The chemical problem at this site was one of mixed character. Acidic and basic side chains lay beside aromatic and aliphatic ones, with stretches of backbone available for hydrogen bonding in between. A binder had to cover the greasy parts without stranding the polar groups it took away from water. The target was a pyridoxamine 5'-phosphate oxidase family protein from Bacillales, and the binder was a nanobody of 119 residues.

The target sequence was: MEPFDHWNIWKDVASQSFGFSFASVNPDGTPHVTPIGSLILSKDEPKGLYFQIFTSQMTRNLERNNRVCILAINSSKWFLLRSFLSRKFKTPPGVRLSGTVGEKRIATEDEIQSLKESLGLLGRFFKTGPGGLNIKYVREILFASVKPVYVGKLTKGLFE

The nanobody began as: QLQLQESGPGLVKPSETLSLTCTVSGGSKKWGRYFDGWIRQPPGKGLEWIGHISDSGNALYEPSLENRVTISVDTSKNQFSLKLSSVTAADTAVYYCARFVFGGLVSHRGQGTLVTVSS

Co-folded model of the target and the binder:
């Protein structure tokens, strides 16, 4: 697999996901999975960033071991309908992106705006309410490898 | 602030090609998690999804239109386009360019432009 010759493909697959499952490593070496909705992706490099909104087990895990694996499943109703009608996936229905998470830093105005635009109506949760979500801090992710999700014959011949 | 605006002719003759451009102002040049594309509303009917395209040029189209539709992107001009060939009166509609997130939800939409197919 040549993961970075195909960033545009994997970025497009991941961009159609409603949310993401981040796998991190607990201190005892066991896996931990965290749902993250705030991941946005670089248009031209195998990089992403997510907004660190709260202290959590993942945040504690990353202080010791900054490796992550991110699962994205294409949940687009248009992609799913086409796949059902043709009984075949035109692209893999999901992707696993593995890499390392960088240091916490303050988000730029562009990054905050890009998140809000990517969330649509859900973006209002980041501005309003008594306990409004903190969108001040981000962590970058450098992706080093990719593993497509395959579904038997439905994905035969795709990026194998 | 992200804004989308349609441009193009409001009148197209039957059998010819309907051609529209959407200009995107604002938005991030570096980051994104979206697709841009087109929806339309024929007179007296609901909204119909036509298709969408990524900034990398990967497109997905409504199956019944796929043989007649092309959506293209020009990132250097912050524009994307719609071409719908072999139009008939059934293609008369208000056309909207839109930004799609979460694989199908409209996050932003233009004001719309009426395109009439008539002799």
């Amino acid at each position: 697999m040549e993961p970075f010759d195909h960033w545009n493909i994997w970025k497009d697959v991941a961009s159609q996901s409603f949310g993401f499952s981040f796998a991190s490593v607990n201190p005892d070496g066991t896996p931990h999975v965290t749902p993250i909705g705030s991941l946005i992706l670089s248009k031209d490099e195998p990089k992403g960033l997510y907004f660190q909104i709260f202290t959590s087990q993942m945040t504690r895990n990353l202080e010791r071991n900054n490796r992550v694996c991110i699962l994205a499943i294409n949940s687009s109703k248009w992609f799913l309908l086409r796949s059902f009608l043709s009984r075949k996936f035109k692209t893999p229905p999901g992707v696993r992106l593995s890499g390392t998470v960088g240091e916490k830093r303050i988000a730029t105005e562009d990054e905050i705006q890009s998140l809000k635009e990517s969330l649509g109506l859900l973006g209002r949760f980041f501005k309003t309410g008594p306990g409004g979500l903190n969108i001040k801090y981000v962590r970058e992710i450098l992706f080093a490898s990719v593993k497509p999700v395959y579904v038997g014959k439905l994905t035969k011949g795709l990026f194998e | 602030q992200l804004q989308l605006q349609e441009s193009g002719p409001g009148l197209v003759k039957p059998s010819e090609t309907l051609s529209l451009t959407c200009t995107v102002s604002g938005g991030s040049k570096k980051w994104g998690r979206y697709f841009d594309g087109w929806i339309r509303q024929p007179p007296g009917k609901g909204l119909e999804w036509i298709g969408h395209i990524s900034d990398s040029g990967n497109a997905l189209y409504e199956p019944s239109l796929e043989n007649r539709v092309t959506i293209s992107v020009d990132t250097s001009k912050n524009q994307f386009s719609l071409k719908l060939s072999s139009v008939t009166a059934a293609d008369t509609a208000v056309y909207y360019c839109a930004r799609f997130v979460f694989g199908g939800l409209v996050s932003h939409r233009g004001q719309g432009t009426l395109v009439t197919v008539s002799s």

All structures here were modeled, and every effect on binding is a computed estimate, untested by experiment. Mutations always refer to the binder, and numbering runs sequentially along each chain rather than following an antibody scheme.

In the Lys29Tyr/Gly32Ile/Tyr34Thr mutant, the binder's predicted hold on the target was stronger than at the start. All three positions lay in CDR1. Lys29 had only grazed the target, whereas tyrosine lay along its helix at Asp110, Gln113, Ser114 and Glu117. Ile32 kept the backbone hydrogen bond to target Leu41 and leaned on target Lys43, which position 34 left for Ser118. The added packing plausibly helped, and this mutant became the baseline, the design to build on and compare against.

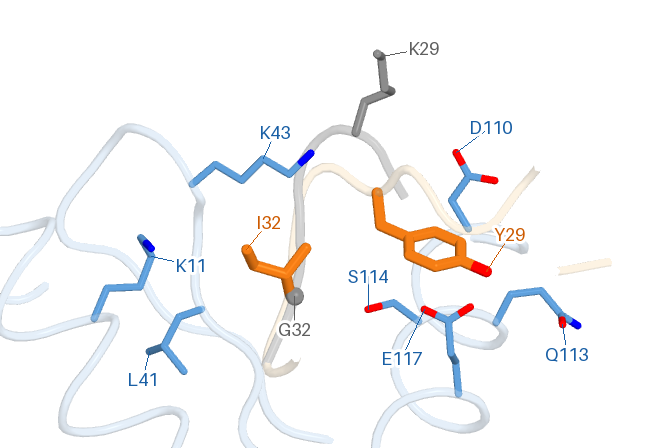
Gly32Ile and Lys29Tyr, with old side chains gray, new ones orange, and target residues including Leu41, Lys43, Asp110 and Glu117 blue. Each close-up shows one of several predicted models, with close polar atoms joined by dashes; the text counts only contacts that most of the models share.

With Gly27Ala/Thr34Tyr/Asn58Glu, binding was expected to decrease relative to the baseline. Ala27 found no steady partner, and Tyr34 gave up threonine's contact with target Ser118. In CDR2, Asn58 had hydrogen-bonded to target Asp12; glutamate lost that bond and brought a negative charge toward an acid, a likely cost.

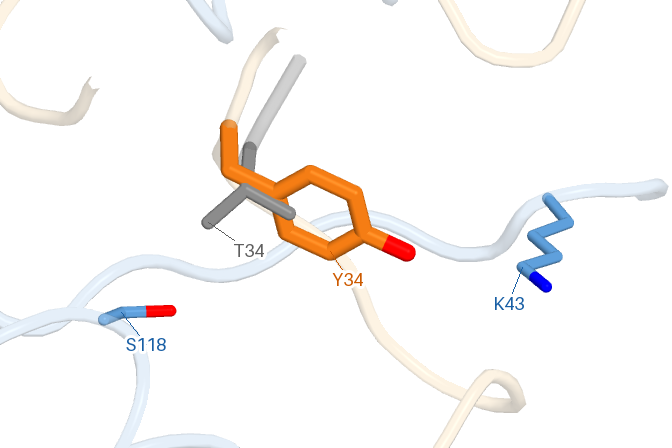
Thr34Tyr near target Lys43 and Ser118.

The modeled complex bearing Val101Thr/Phe102Gly was likely tighter than the baseline's. In CDR3, Thr101 rested on target Ser118 as valine had, while Gly102 surrendered the ring's contacts with target Phe18 and Leu119. In exchange, binder Gly103 formed backbone hydrogen bonds with target Gln16 and Lys77, and binder Leu105 reached Phe18. Removing the ring may have let the loop settle differently. Both mutations were carried forward.

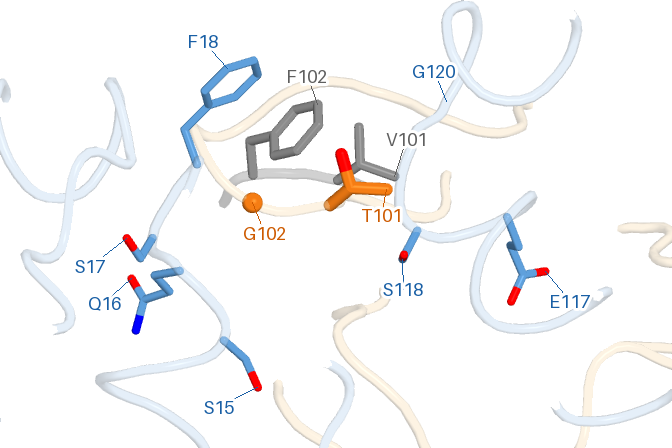
Phe102Gly and Val101Thr beside target Gln16, Phe18 and Ser118.

The Gly27Ala/Gly104Phe mutant was predicted to bind far less strongly than the baseline. Position 27 still only brushed the target. Phe104 reached target Phe18 and Ser75, but glycine's backbone hydrogen bond to target Trp78 disappeared, as did those made by binder Gly103. The new ring apparently could not repay the disturbance to CDR3.

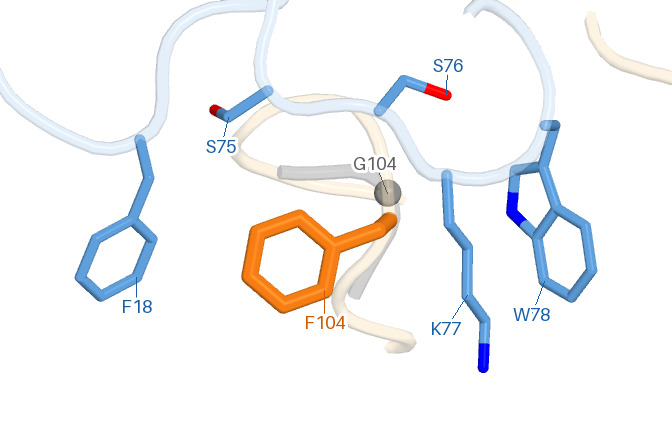
Gly104Phe with target Phe18, Ser75 and Trp78.

Computed binding after Asn58Asp/Gly102Phe was much weaker. Aspartate replaced a hydrogen bond to target Asp12 with a close pairing of like charges, and binder Ser56 lost its bonds to target Asn8 and Lys11, just as it had alongside Glu58. Phe102 regained target Phe18 and Leu119, so restoring those hydrophobic contacts was not enough. Repulsion, loop crowding or both could have been responsible.

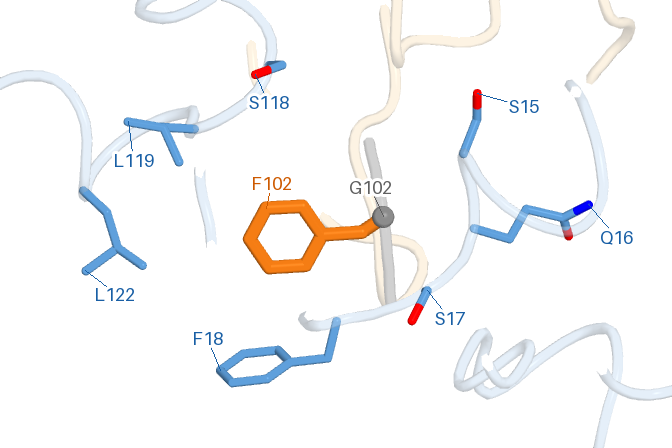
Gly102Phe among target Gln16, Phe18, Leu119 and Leu122.

Relative to the baseline, Phe35Trp/Gly102Val made the nanobody a far poorer predicted binder. In CDR1, Trp35 kept phenylalanine's contacts with target Asp12 and Gln16 and hydrogen-bonded to Ser15. Val102 engaged target Phe18 and the Ser118 backbone, but binder Gly103 lost its backbone bonds and binder Leu105 left Phe18. A branched residue may have been a poor fit for the loop shape that glycine allowed.

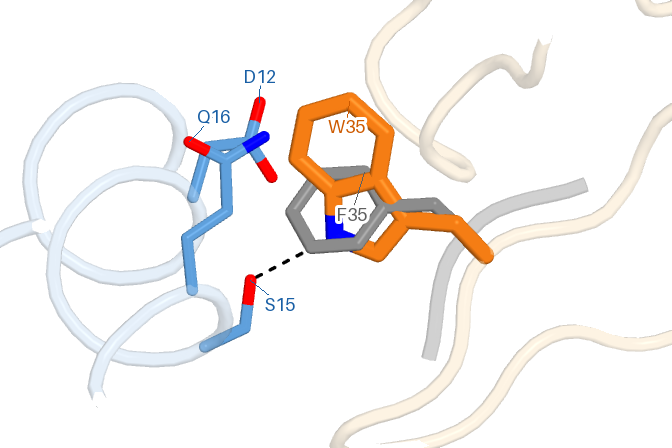
Phe35Trp beside target Asp12, Ser15 and Gln16.

In the Ile32Gly/Gly104Asn mutant, the modeled hold on the target was much weaker. Gly32 retained the backbone bond to target Leu41 but had no side chain to lay against Lys43, and binder Tyr29 lost much of its packing along the target helix. Asn104 gave up the backbone bond to target Trp78. With both loops affected, either mutation could have carried the penalty.

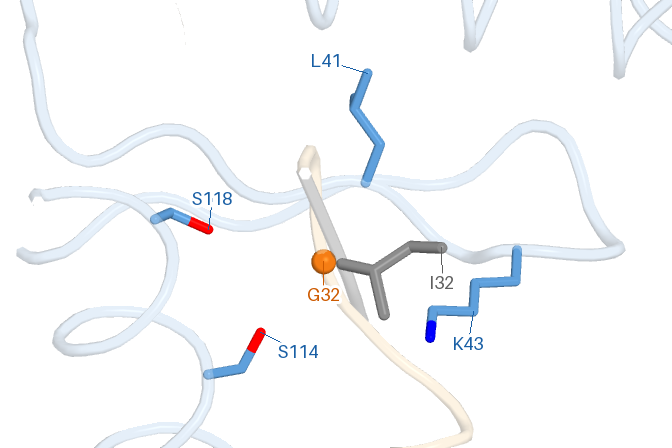
Ile32Gly with target Leu41, Lys43, Ser114 and Ser118.

Once Trp31Thr/Arg33Asn/Phe100Ile was introduced, binding was expected to fall far below the baseline. Trp31 in CDR1 had nestled among target Ile40, Leu41, Leu49 and their neighbors while hydrogen-bonding to Glu111; threonine offered only a bond to target Ser114. Arg33 had reached the target backbone at Gly37 and Leu39, whereas the shorter asparagine bonded to Lys11 and Ser15. Position 100 had little contact to lose, so the CDR1 changes seemed the likelier cause.

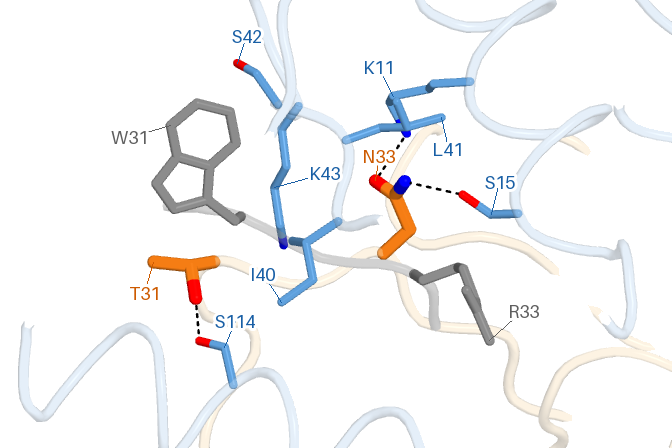
Arg33Asn and Trp31Thr near target Lys11, Ser15, Ile40, Leu41 and Ser114.

The complex bearing Arg33Thr/Leu60Asp/Gly103Tyr was predicted to be far looser than the baseline's. Thr33, like asparagine, bonded to target Lys11 and Ser15 in place of arginine's backbone partners. In CDR2, Asp60 traded leucine's packing against target Phe79 and Arg82 for a salt bridge to that arginine, while Tyr103 reached target Phe18. The gains apparently fell short of what the arginine and leucine of the binder had supplied.

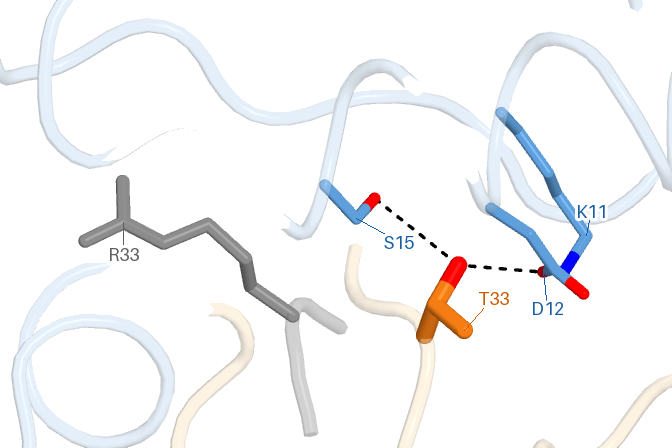
Arg33Thr, with the old binder laid onto the new pose, near target Lys11, Asp12 and Ser15.

The Phe100Leu/Gly103Ile mutant was computed to bind more strongly than the baseline. Phe100 had merely skimmed target Trp78, and leucine made no lasting contact. Ile103 exchanged glycine's backbone bonds to target Gln16 and Lys77 for packing against Phe18 and Ser75. Those bonds were therefore dispensable here, perhaps because a compact hydrophobic side chain paid for them, although Leu100 could have helped indirectly. This became the baseline.

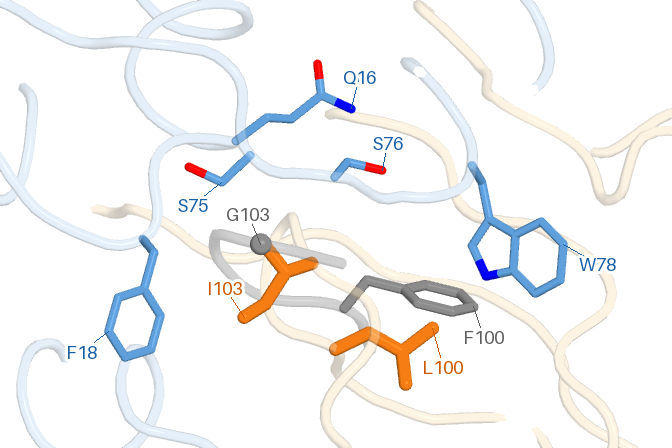
Gly103Ile and Phe100Leu with target Phe18, Ser75 and Trp78.

Predicted binding after Gly27Glu/Leu60Phe/Ile103Pro was much weaker. Glu27 put a negative charge close to target Asp110, where glycine had carried none. Phe60 met target Gln16 instead of leucine's aromatic partners, Trp78 and Phe79. Pro103 kept target Phe18 but lost Ser75, and its ring would also have constrained the backbone. Each change was a plausible liability.

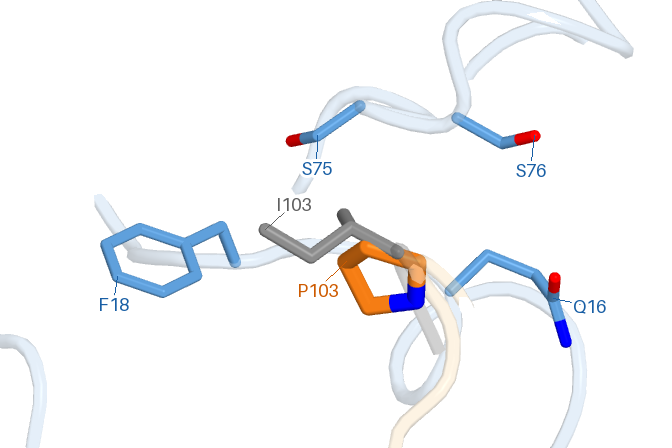
Ile103Pro beside target Gln16, Phe18, Ser75 and Ser76.

Against the baseline, Tyr29Lys/Ile32Gly/Thr34Tyr made the nanobody a far poorer binder in the model. This returned CDR1 to its starting sequence. Lys29 offered just a backbone bond to target Asp110 in place of tyrosine's broad contact, and Tyr34 left target Glu117 and Ser118 to take over Lys43 from position 32. Binder Trp31 also lost its hydrogen bond to target Glu111, suggesting that the replaced trio had helped to seat it.

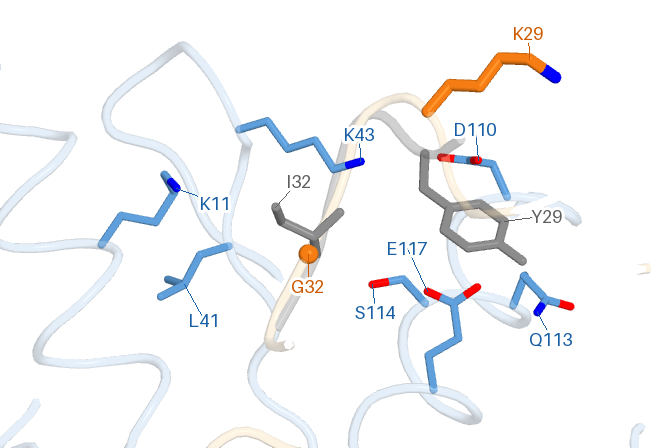
Tyr29Lys and Ile32Gly near target Leu41, Lys43, Asp110 and Glu117.

In the Ser54Glu/Arg99Trp mutant, the binder's expected grip was much weaker. Ser54 in CDR2 had hydrogen-bonded to target Asp12; glutamate bonded to target Gln16 but pressed its charge against that aspartate. In CDR3, Arg99 had formed a salt bridge with target Glu117, and tryptophan found no stable contact. Both mutations probably worsened the match to the target's acids.

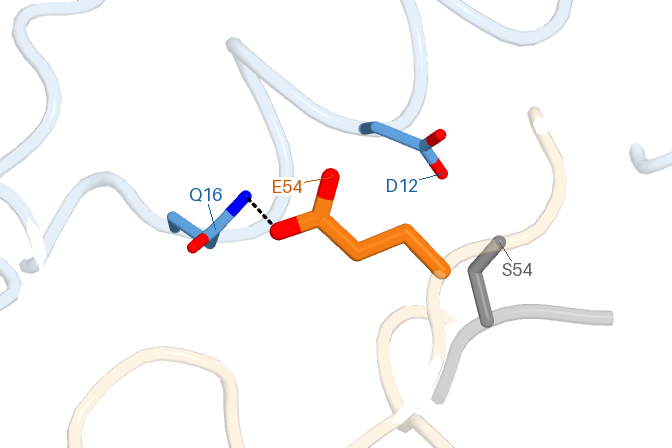
Ser54Glu with target Asp12 and Gln16.

With Ser28Glu/Trp31His, binding was expected to drop steeply from the baseline. The model could not place this mutant reliably, so there were no new contacts to interpret. From the old ones, I could only infer that histidine was too small and polar for tryptophan's niche, or that glutamate was unwelcome where serine had skirted target Asp110.

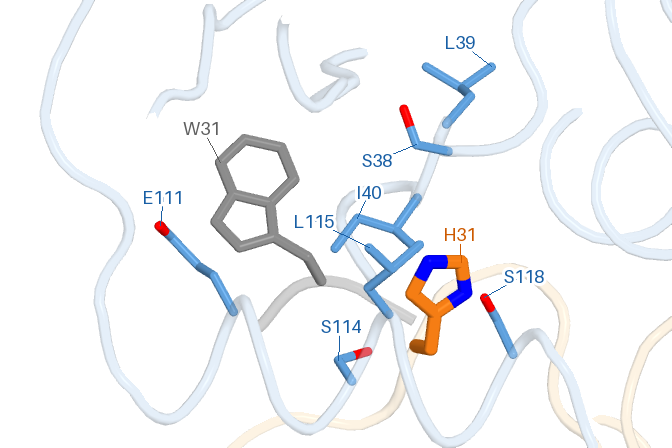
Trp31His, with the mutant laid onto the earlier design's pose, near target Ile40, Glu111 and Ser114.

The complex carrying Gly102Glu/Ile103Val was computed to be far looser than the baseline's. Again, no trustworthy binding geometry emerged, leaving the cause uncertain. Gly102 had sat lightly by target Ser15, Gln16 and Ser76, where a long charged side chain might have fitted badly, and valine shortened the side chain that had met target Phe18 and Ser75.

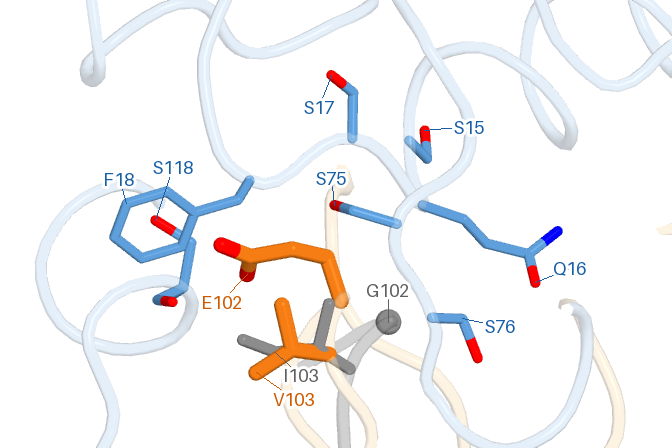
Gly102Glu and Ile103Val with target Gln16, Phe18, Ser75 and Ser76.

The Tyr29Lys/Ser54Asp mutant was predicted to bind much less strongly than the baseline. Lys29 hardly engaged the target, forfeiting tyrosine's helix packing and its hydrogen bonds to target Lys43 and Glu117. Asp54 found a bond to target Asn8 but replaced serine's bond to Asp12 with like charges at close range, presumably the same difficulty that glutamate had met there.

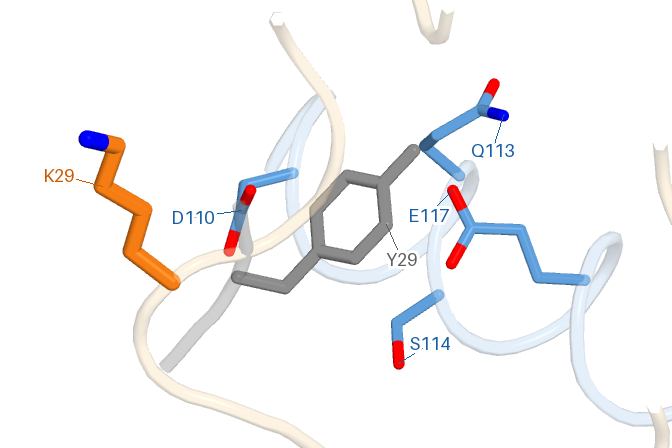
Tyr29Lys beside target Asp110, Gln113, Ser114 and Glu117.

Modeled binding after Tyr29Lys/Gly102Phe was far weaker. Lys29 again made only glancing contact, and binder Trp31 lost its bond to target Glu111 and its packing against Lys47 and Glu140. Phe102 lay against target Gln16, Ser17 and Phe18, touching more than glycine had, yet this apparently could not offset a less well seated CDR1 and may have carried its own cost.

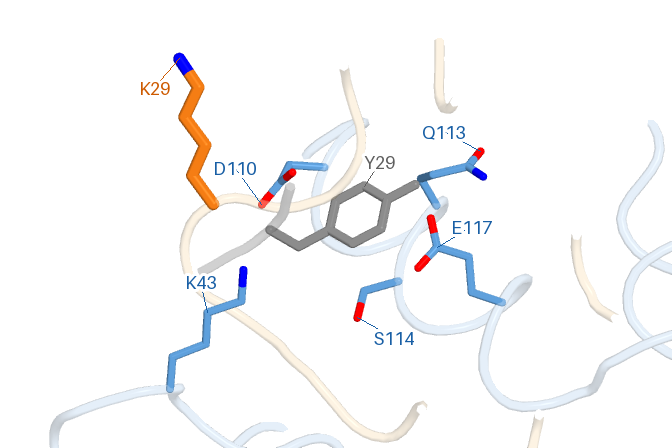
Tyr29Lys with target Lys43, Asp110, Gln113, Ser114 and Glu117.

Relative to the baseline, Arg33Tyr/Phe35Leu gave a much poorer predicted binder. Tyr33 lay along the target helix from Lys11 to Gln16, abandoning arginine's contact with target Phe20 and its bonds to the Gly37 and Leu39 backbone. Leu35 scarcely reached target Gln16, where phenylalanine had rested on both it and Ser15. Bulk alone seemed no substitute for arginine's reach and hydrogen-bond donors.

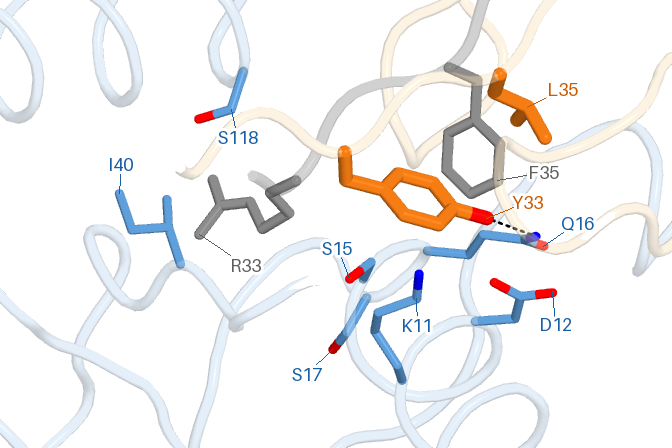
Arg33Tyr and Phe35Leu near target Lys11, Asp12, Ser15 and Gln16.

The best design overall combined Lys29Tyr/Gly32Ile/Tyr34Thr with Phe100Leu/Val101Thr/Phe102Gly/Gly103Ile. It was predicted to bind far better than the starting nanobody, and its interface was modeled with confidence.

Its sequence was: QLQLQESGPGLVKPSETLSLTCTVSGGSYKWIRTFDGWIRQPPGKGLEWIGHISDSGNALYEPSLENRVTISVDTSKNQFSLKLSSVTAADTAVYYCARLTGIGLVSHRGQGTLVTVSS

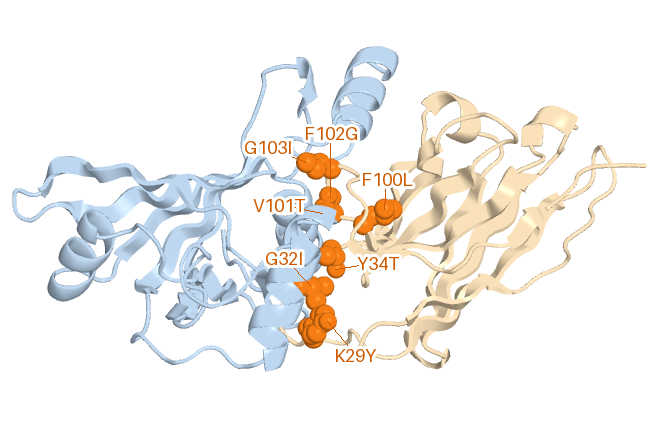
The whole final complex, with the target pale blue, the binder pale orange, and side chains that differ from the start as orange spheres.

So what did this target want? Because mutations always came in groups, the preference at any single position remained an inference. The predictions favored a CDR1 that paired its backbone with target Leu41 and Lys43 and presented tyrosine at 29 along the helix, tryptophan at 31 in its niche, and arginine at 33 reaching to the target backbone. Isoleucine at 32, a small threonine at 34 and phenylalanine at 35 completed that face. In CDR2, they favored neutral hydrogen-bonding side chains at 54 and 58 facing target Asp12, and leucine at 60 against target Trp78 and Phe79. In CDR3, they favored arginine at 99 opposite target Glu117, and isoleucine at 103 on target Phe18, flanked by glycines at 102 and 104.

The predictions argued against adding acids near target Asp12 or Asp110, shrinking the binder's Trp31, replacing its Tyr29 or Arg33, and putting side chains on those flanking glycines, even when doing so created a new hydrophobic contact.